Substitutions in a minibinder against a bacterial DUF1284 domain-containing protein

Target, the DUF1284 domain-containing protein: MIAIKPHHFVDILTALGEGHVEFQPHAYGHALHCVAEAILRDGNALLRMELGADDICQPCCHNLDGSCNDTIDTSFRPEAPKSKREWNLLIDRRWCERLGLAQDDCLTAREFCLRLRESSEDISDIYREMPRAGVLERQAKLQKGISLFLAKTAPVP

Starting binder, 80 residues: GALAEVRVGDVFEAPAEAFDFDDDPAPPGARAHVRVEEAEDPDFLIIKADGNKWLLPLDDSSRVARNVGRYYEEHVLAQR

Structure prediction before any mutation:
């Protein structure tokens, strides 16, 4: 079972839609590459919704006793909080509300992706603070990533 | 298209920021070791950057493909 922030799963699919098909270790030491590989390899991977530090965050150098101490670039999104923790929580709460999910809810990677397919036609309200053109591009890549993931992980006869 | 001049088998160094597509940018000044490989789908190219594998379209639909193609034309081809 993988503990994962909702937006981390969304970001993995968005990266897939942009063409990022194999991941390598990040300089921060976080486990994105391990979690992405596990999810992309197995649509039946069981996910637990985690709004706090998830399995990606656990080994990150910015994870200080279960709290992220990193900041985000707000030059192009001045309405967003500078704290990465606060920003991620804001985005994750919006995704949870849209997807009908809560802390500790469990579902497979495919089940999450199917909910996203039904709920990602317009993601502008999730990313209100972001420039509109960038959100539209993110939306297109997420939709492509959803399609690719569902095709890749389709049940074998 | 975005990768029209990029050749299979080429190896070069590029700014890591060429592979930025979200709001988590690469550290300033970071470089990536890039290798170009043939994809099974002829409308795509495989680009490996420090082992990260990207399956990028030859058209202009990918921001990463546009960034890589622009860098290649301006800095790799210009040296030939």
């Amino acid at each position: 079972m993988i503990a994962i922030k909702p937006h981390h799963f969304v970001d993995i699919l968005t990266a897939l839609g942009e063409g990022h098909v194999e991941f390598q270790p990040h300089a921060y030491g976080h486990a994105l590459h391990c979690v992405a590989e596990a999810i992309l390899r197995d649509g039946n991977a069981l996910l637990r919704m985690e709004l706090g530090a998830d399995d990606i965050c656990q080994p990150c150098c910015h994870n200080l006793d279960g709290s992220c101490n990193d900041t985000i670039d707000t030059s192009f999104r001045p309405e967003a909080p500078k704290s990465k923790r606060e920003w991620n929580l804001l985005i994750d709460r919006r995704w949870c509300e849209r997807l009908g999910l809560a802390q500790d809810d469990c579902l497979t990677a495919r089940e999450f992706c199917l909910r996203l397919r039904e709920s990602s036609e317009d993601i502008s309200d999730i990313y209100r603070e972001m420039p509109r053109a960038g959100v539209l591009e993110r939306q297109a890549k997420l939709q492509k990533g959803i399609s690719l993931f569902l095709a890749k992980t389709a049940p074998v006869p | 298209g975005a990768l029209a001049e990029v050749r299979v088998g080429d190896v070069f160094e590029a700014p890591a920021e060429a592979f930025d597509f979200d709001d988590d940018p690469a550290p300033p000044g970071a470089r990536a070791h890039v290798r170009v490989e043939e994809a099974e789908d002829p409308d795509f190219l495989i680009i490996k950057a420090d082992g990260n594998k990207w399956l990028l379209p030859l058209d202009d639909s990918s921001r990463v493909a546009r960034n890589v193609g622009r860098y290649y034309e301006e800095h790799v081809l210009a040296q030939r």

The site centers on a target loop running from G19 to Q24. Strand 4 of the starting binder pairs with this loop through backbone hydrogen bonds, while binder helix 1 meets target E18 and E137. A binder loop carrying F21 and D23 reaches the target surface around A15 and the basic target residues R77 and R138.

All structures and outcomes here reflect a computational view of the interface, and none is a laboratory measurement. Each mutant is made from and compared with the template, the best design up to that point. Substitutions are always in the binder.

(1) There is reason to expect that F21L weakens binding to the target. In the template, binder F21 rests against target T14, A15 and E18, whereas the mutant cannot be placed reliably. Leucine is also hydrophobic, so the site may need the breadth of an aromatic ring.

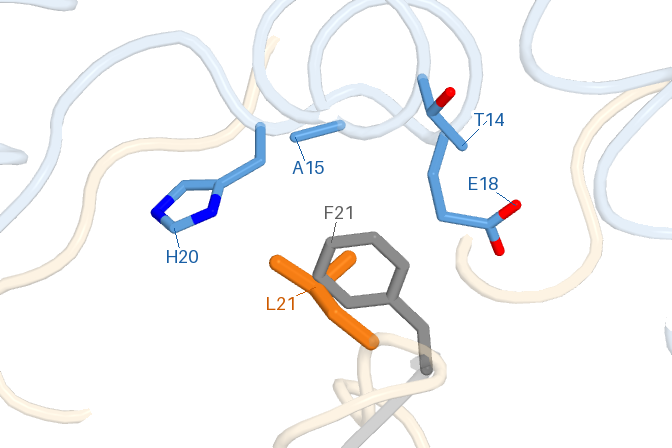
F21L beside target T14, A15, E18 and H20, with the old side chain in gray, the new one in orange and target residues in blue. Each close-up shows one of several predicted models, with close polar atoms joined by dashes; the description keeps to bonds found in a majority of the models.

(2) Swapping in K48R is predicted to give a stronger binder. Binder K48, on strand 3, has no persistent target contact, but arginine forms a salt bridge with target E22, probably helped by its longer reach and broad guanidinium group. Elsewhere, binder D22 gains a salt bridge to target R138, and binder F21 shifts from target A15 and E18 toward D11. The mutant becomes the template.

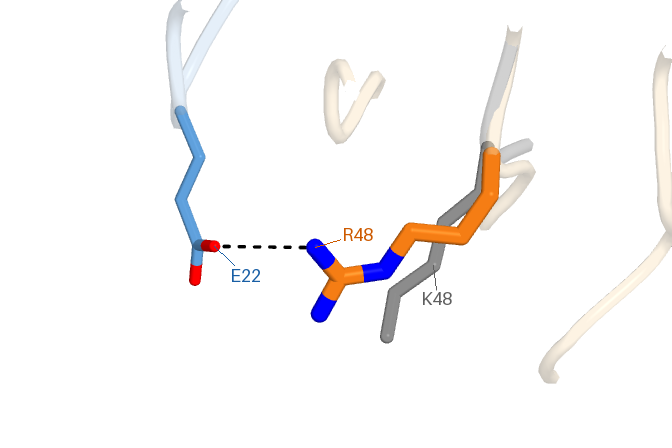
K48R beside target E22.

(3) Judged against the template, K53N confers diminished predicted binding. Binder K53, on strand 4, pairs its backbone with target V21 and E22, lies against both and forms a salt bridge with E22. No dependable binding arrangement emerges for the mutant. Asparagine could in principle keep the backbone bonds, which suggests that the length and charge of lysine matter.

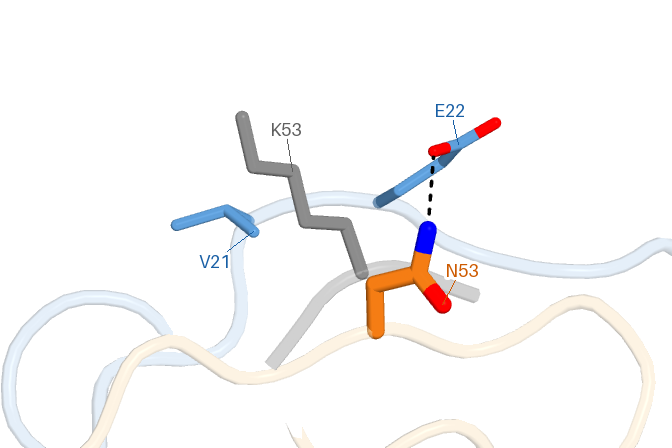
K53N beside target V21 and E22.

(4) N52R, within strand 4, strongly disfavors modelled binding. Binder N52 nestles among target H20, F23 and Q24, hydrogen bonding to H20 and to the Q24 backbone. The position of the mutant on the target is uncertain. A long, charged arginine probably fits poorly where a compact amide makes short-range polar contacts.

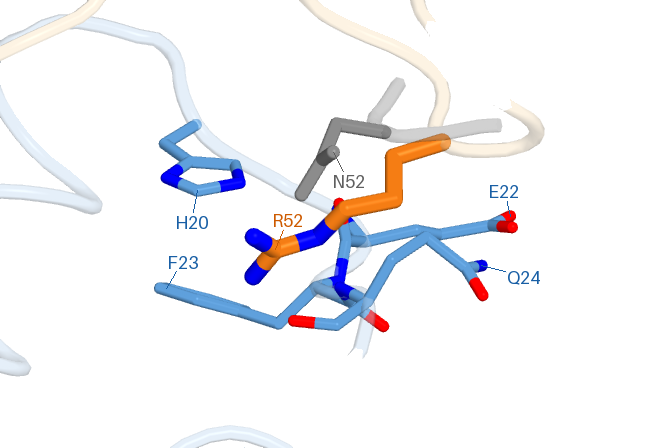
N52R laid onto the template's pose, with target H20, E22, F23 and Q24.

(5) D24E is expected to make binding much weaker. Binder loop residue D24 touches target H26, bonds to it through the backbone and also hydrogen bonds to target H30. The mutant has no well-defined placement. Glutamate preserves the charge, so the likely difficulty is that its extra methylene displaces the carboxylate.

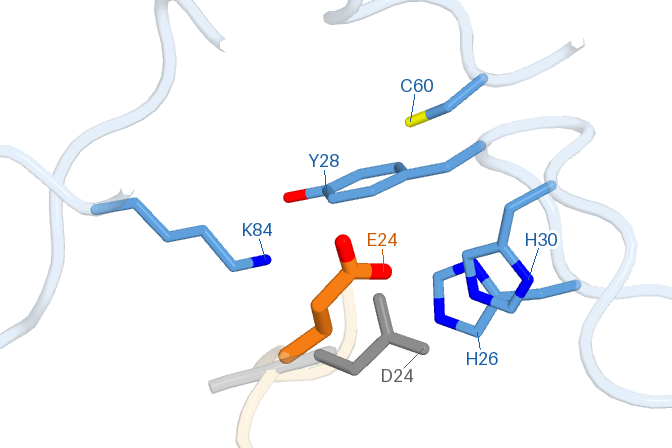
D24E laid onto the template's pose, with target H26, Y28, H30 and K84.

(6) Introducing E17S is predicted to leave the design a stronger binder. Neither glutamate nor serine at this loop position makes lasting contact with the target, so the contacts do not explain the gain. The substitution is carried forward, and the template is now E17S/K48R.

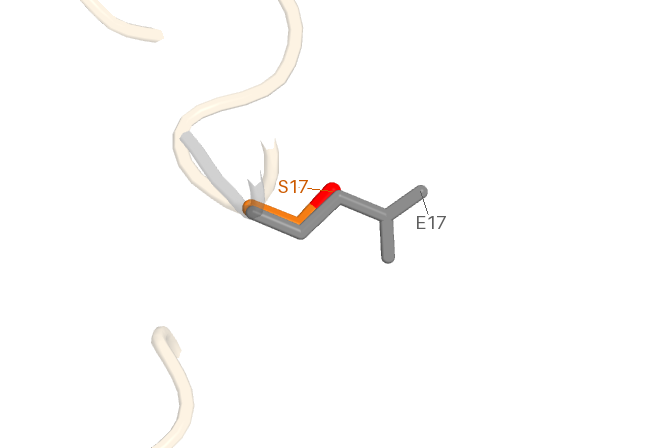
E17S, with no target residue close enough to be drawn.

(7) Relative to the template, E40D confers greatly diminished binding in the prediction. This loop position has no stable target contact with either side chain. Elsewhere, binder D23 loses its packing against target I72, and binder D24 its backbone hydrogen bond to target H26, although binder D22 also moves clear of the like-charged target D11. The effect appears indirect, and its route is unclear.

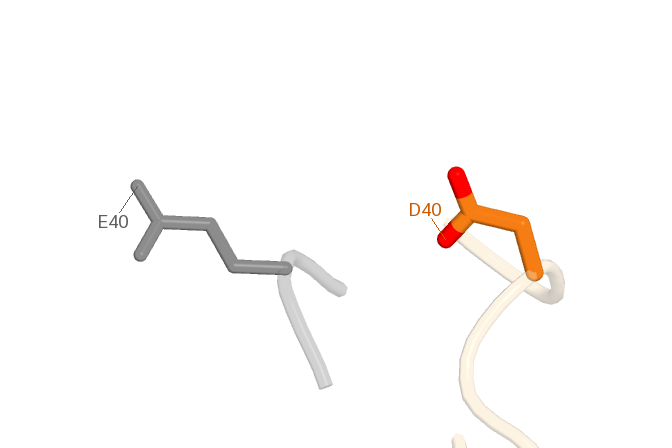
E40D with the template laid onto the mutant's pose and no target residue close enough to be drawn.

(8) V64Y, within helix 1, is computed to disfavor binding strongly. Binder V64 sits against target E18 and offers it a backbone hydrogen bond. The mutant cannot be positioned with confidence, perhaps because the bulky phenol ring prevents the helix from approaching so closely.

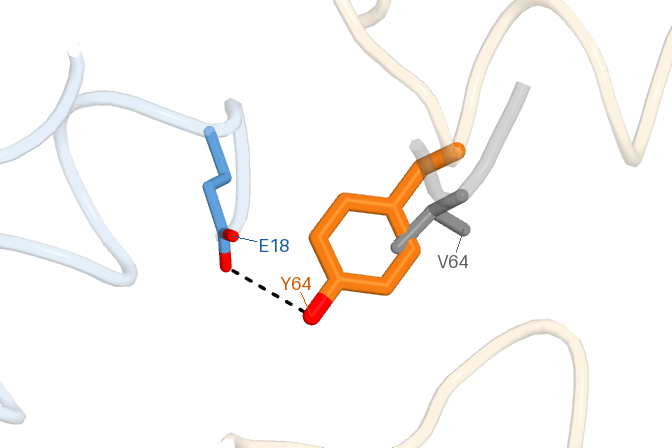
V64Y beside target E18.

(9) There is reason to expect that R66Y makes binding far weaker. Binder R66, also on helix 1, forms a salt bridge with target E137, and the tyrosine mutant yields no reliable complex. A neutral, rigid ring cannot replace that charge pair, which plausibly accounts for the loss.

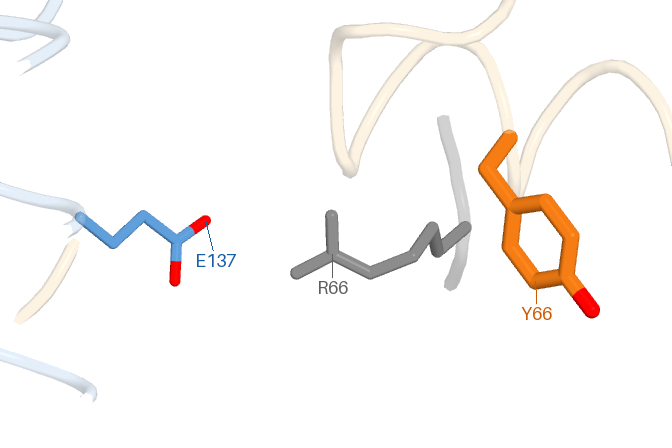
R66Y beside target E137.

(10) Swapping in S62Y is predicted to give a much weaker binder. Binder S62, in the loop just before helix 1, hydrogen bonds to target E18. How the mutant would sit is unresolved. Tyrosine retains a hydroxyl but carries it much farther from the backbone, so, as at binder position 64, an aromatic ring may simply be too large.

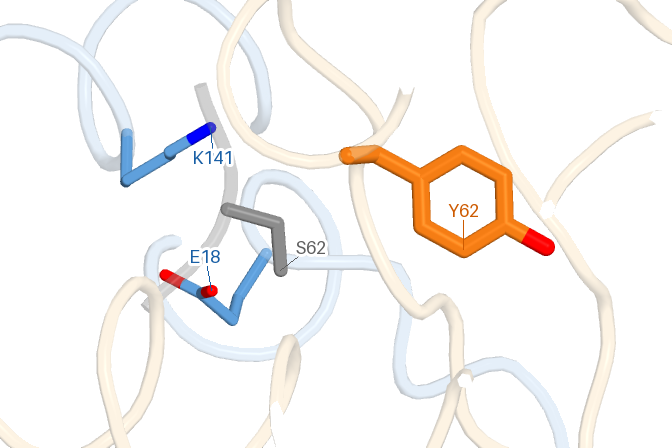
S62Y laid onto the template's pose, with target E18 and K141.

(11) Compared with the template, N52D confers reduced modelled binding. Aspartate keeps the contacts with target H20, F23 and Q24, while among other shifts binder D23 trades its salt bridge with target R77 for one with R138. The preserved local contacts do not explain the decline, though a negative charge near target E22 may be unfavorable. Together with N52R, this suggests a preference for a small, neutral side chain.

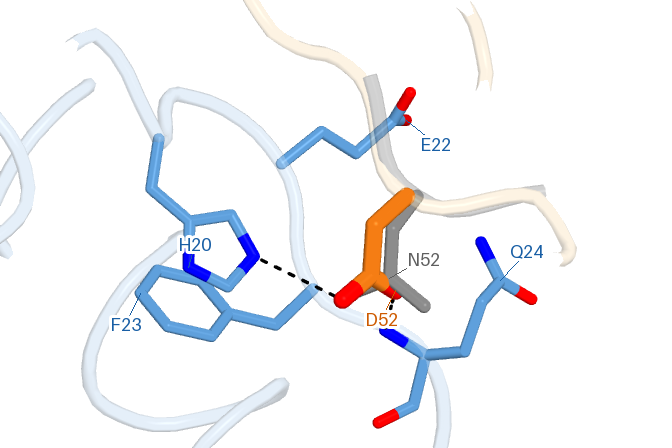
N52D beside target H20, E22, F23 and Q24.

(12) D24K, within the binder's acidic loop, strongly disfavors predicted binding. In the current template, binder D24 contacts target H26 and H30 and forms a salt bridge with target K84, although it also lies near the acidic target D70. The mutant finds no convincing placement. Any relief of repulsion from D70 is probably outweighed by the added length and a positive charge facing K84.

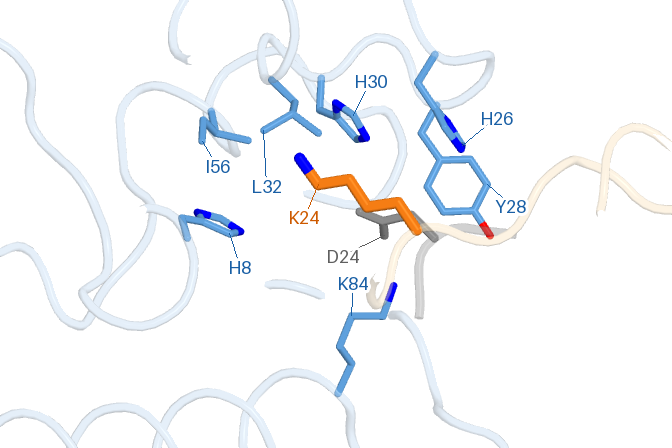
D24K laid onto the template's pose, with target residues including H26, Y28, H30 and K84.

(13) D24E, now made on the template containing E17S, is again expected to weaken binding greatly. The aspartate engages target H26, H30 and K84, while the glutamate mutant once more lacks a trustworthy arrangement. Both longer side chains fare poorly here despite their opposite charges, which points to the short reach of aspartate as important.

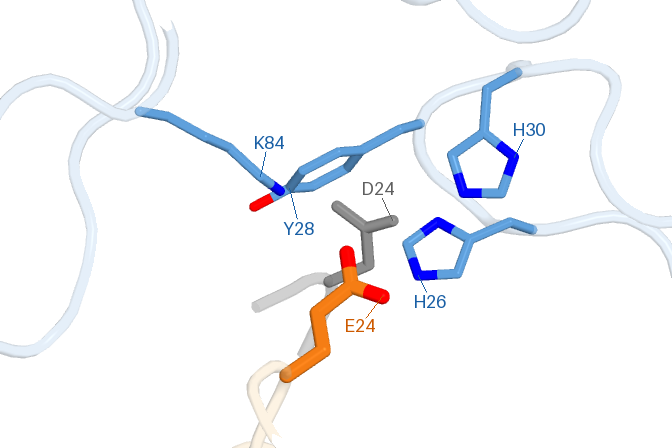
D24E beside target H26, Y28, H30 and K84.

(14) Introducing F21L into the current template is predicted to leave a far weaker binder. Binder F21 now lies against target D11, T14 and A15, and with leucine the geometry of the complex is again uncertain. The apparent preference for the aromatic ring thus survives a shift in its neighbors.

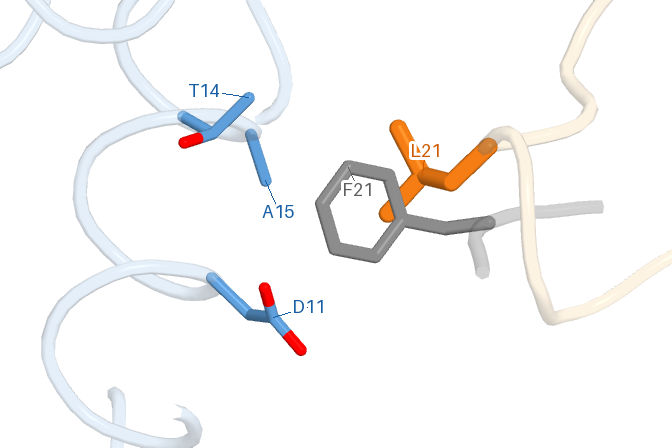
F21L beside target D11, T14 and A15.

(15) Judged against the template, W54F confers improved predicted binding. Binder W54, on strand 4, touches target H20, while phenylalanine lies against both G19 and H20. The smaller ring may settle more snugly on the target loop. Elsewhere, binder R63 gains a backbone hydrogen bond to target E137 but approaches the like-charged target K141, and binder F21 and D22 draw away from target D11. The mutant becomes the template.

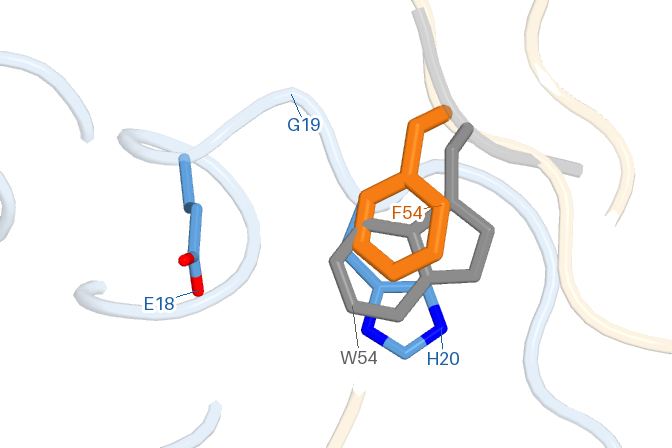
W54F beside target E18, G19 and H20.

(16) E5Q has an essentially neutral influence on computed binding. Neither side chain at this loop position engages the target consistently, in keeping with a charge that matters little to the interface. The substitution is not carried forward.

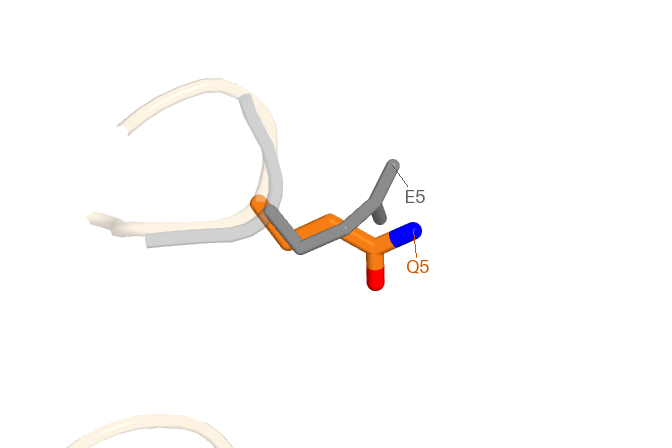
E5Q, with no target residue close enough to be drawn.

The best design overall is E17S/K48R/W54F. Its interface is modelled with confidence, and its predicted binding is far better than that of the starting binder.

Final binder: GALAEVRVGDVFEAPASAFDFDDDPAPPGARAHVRVEEAEDPDFLIIRADGNKFLLPLDDSSRVARNVGRYYEEHVLAQR

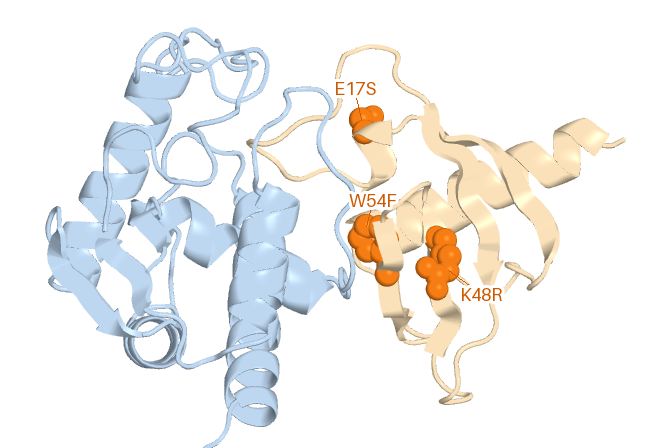
The final complex, with the target in pale blue, the binder in pale orange and the E17S/K48R/W54F side chains as orange spheres.

For this target, the predictions favor a binder whose strand 4 pairs with target G19, V21 and E22 through the backbone of binder K53 and L55. Along that strand they prefer a neutral asparagine at 52, lysine at 53 and phenylalanine over tryptophan at 54, with binder R48 joining K53 in pairing with target E22. In the binder's acidic loop, they favor an aromatic ring at 21 and a short aspartate at 24 near target H30, while binder D22 and D23, which are not varied, pair with target R138 and R77. Around helix 1, they favor small side chains at binder 62 and 64, near target E18, and arginine at 66, facing target E137. Away from the interface, serine at binder 17 and glutamate at 40 are preferred for reasons that remain unclear. The changes to avoid in the binder are leucine at 21, longer side chains at 24, charge at 52, asparagine at 53 and tyrosine at 62, 64 or 66.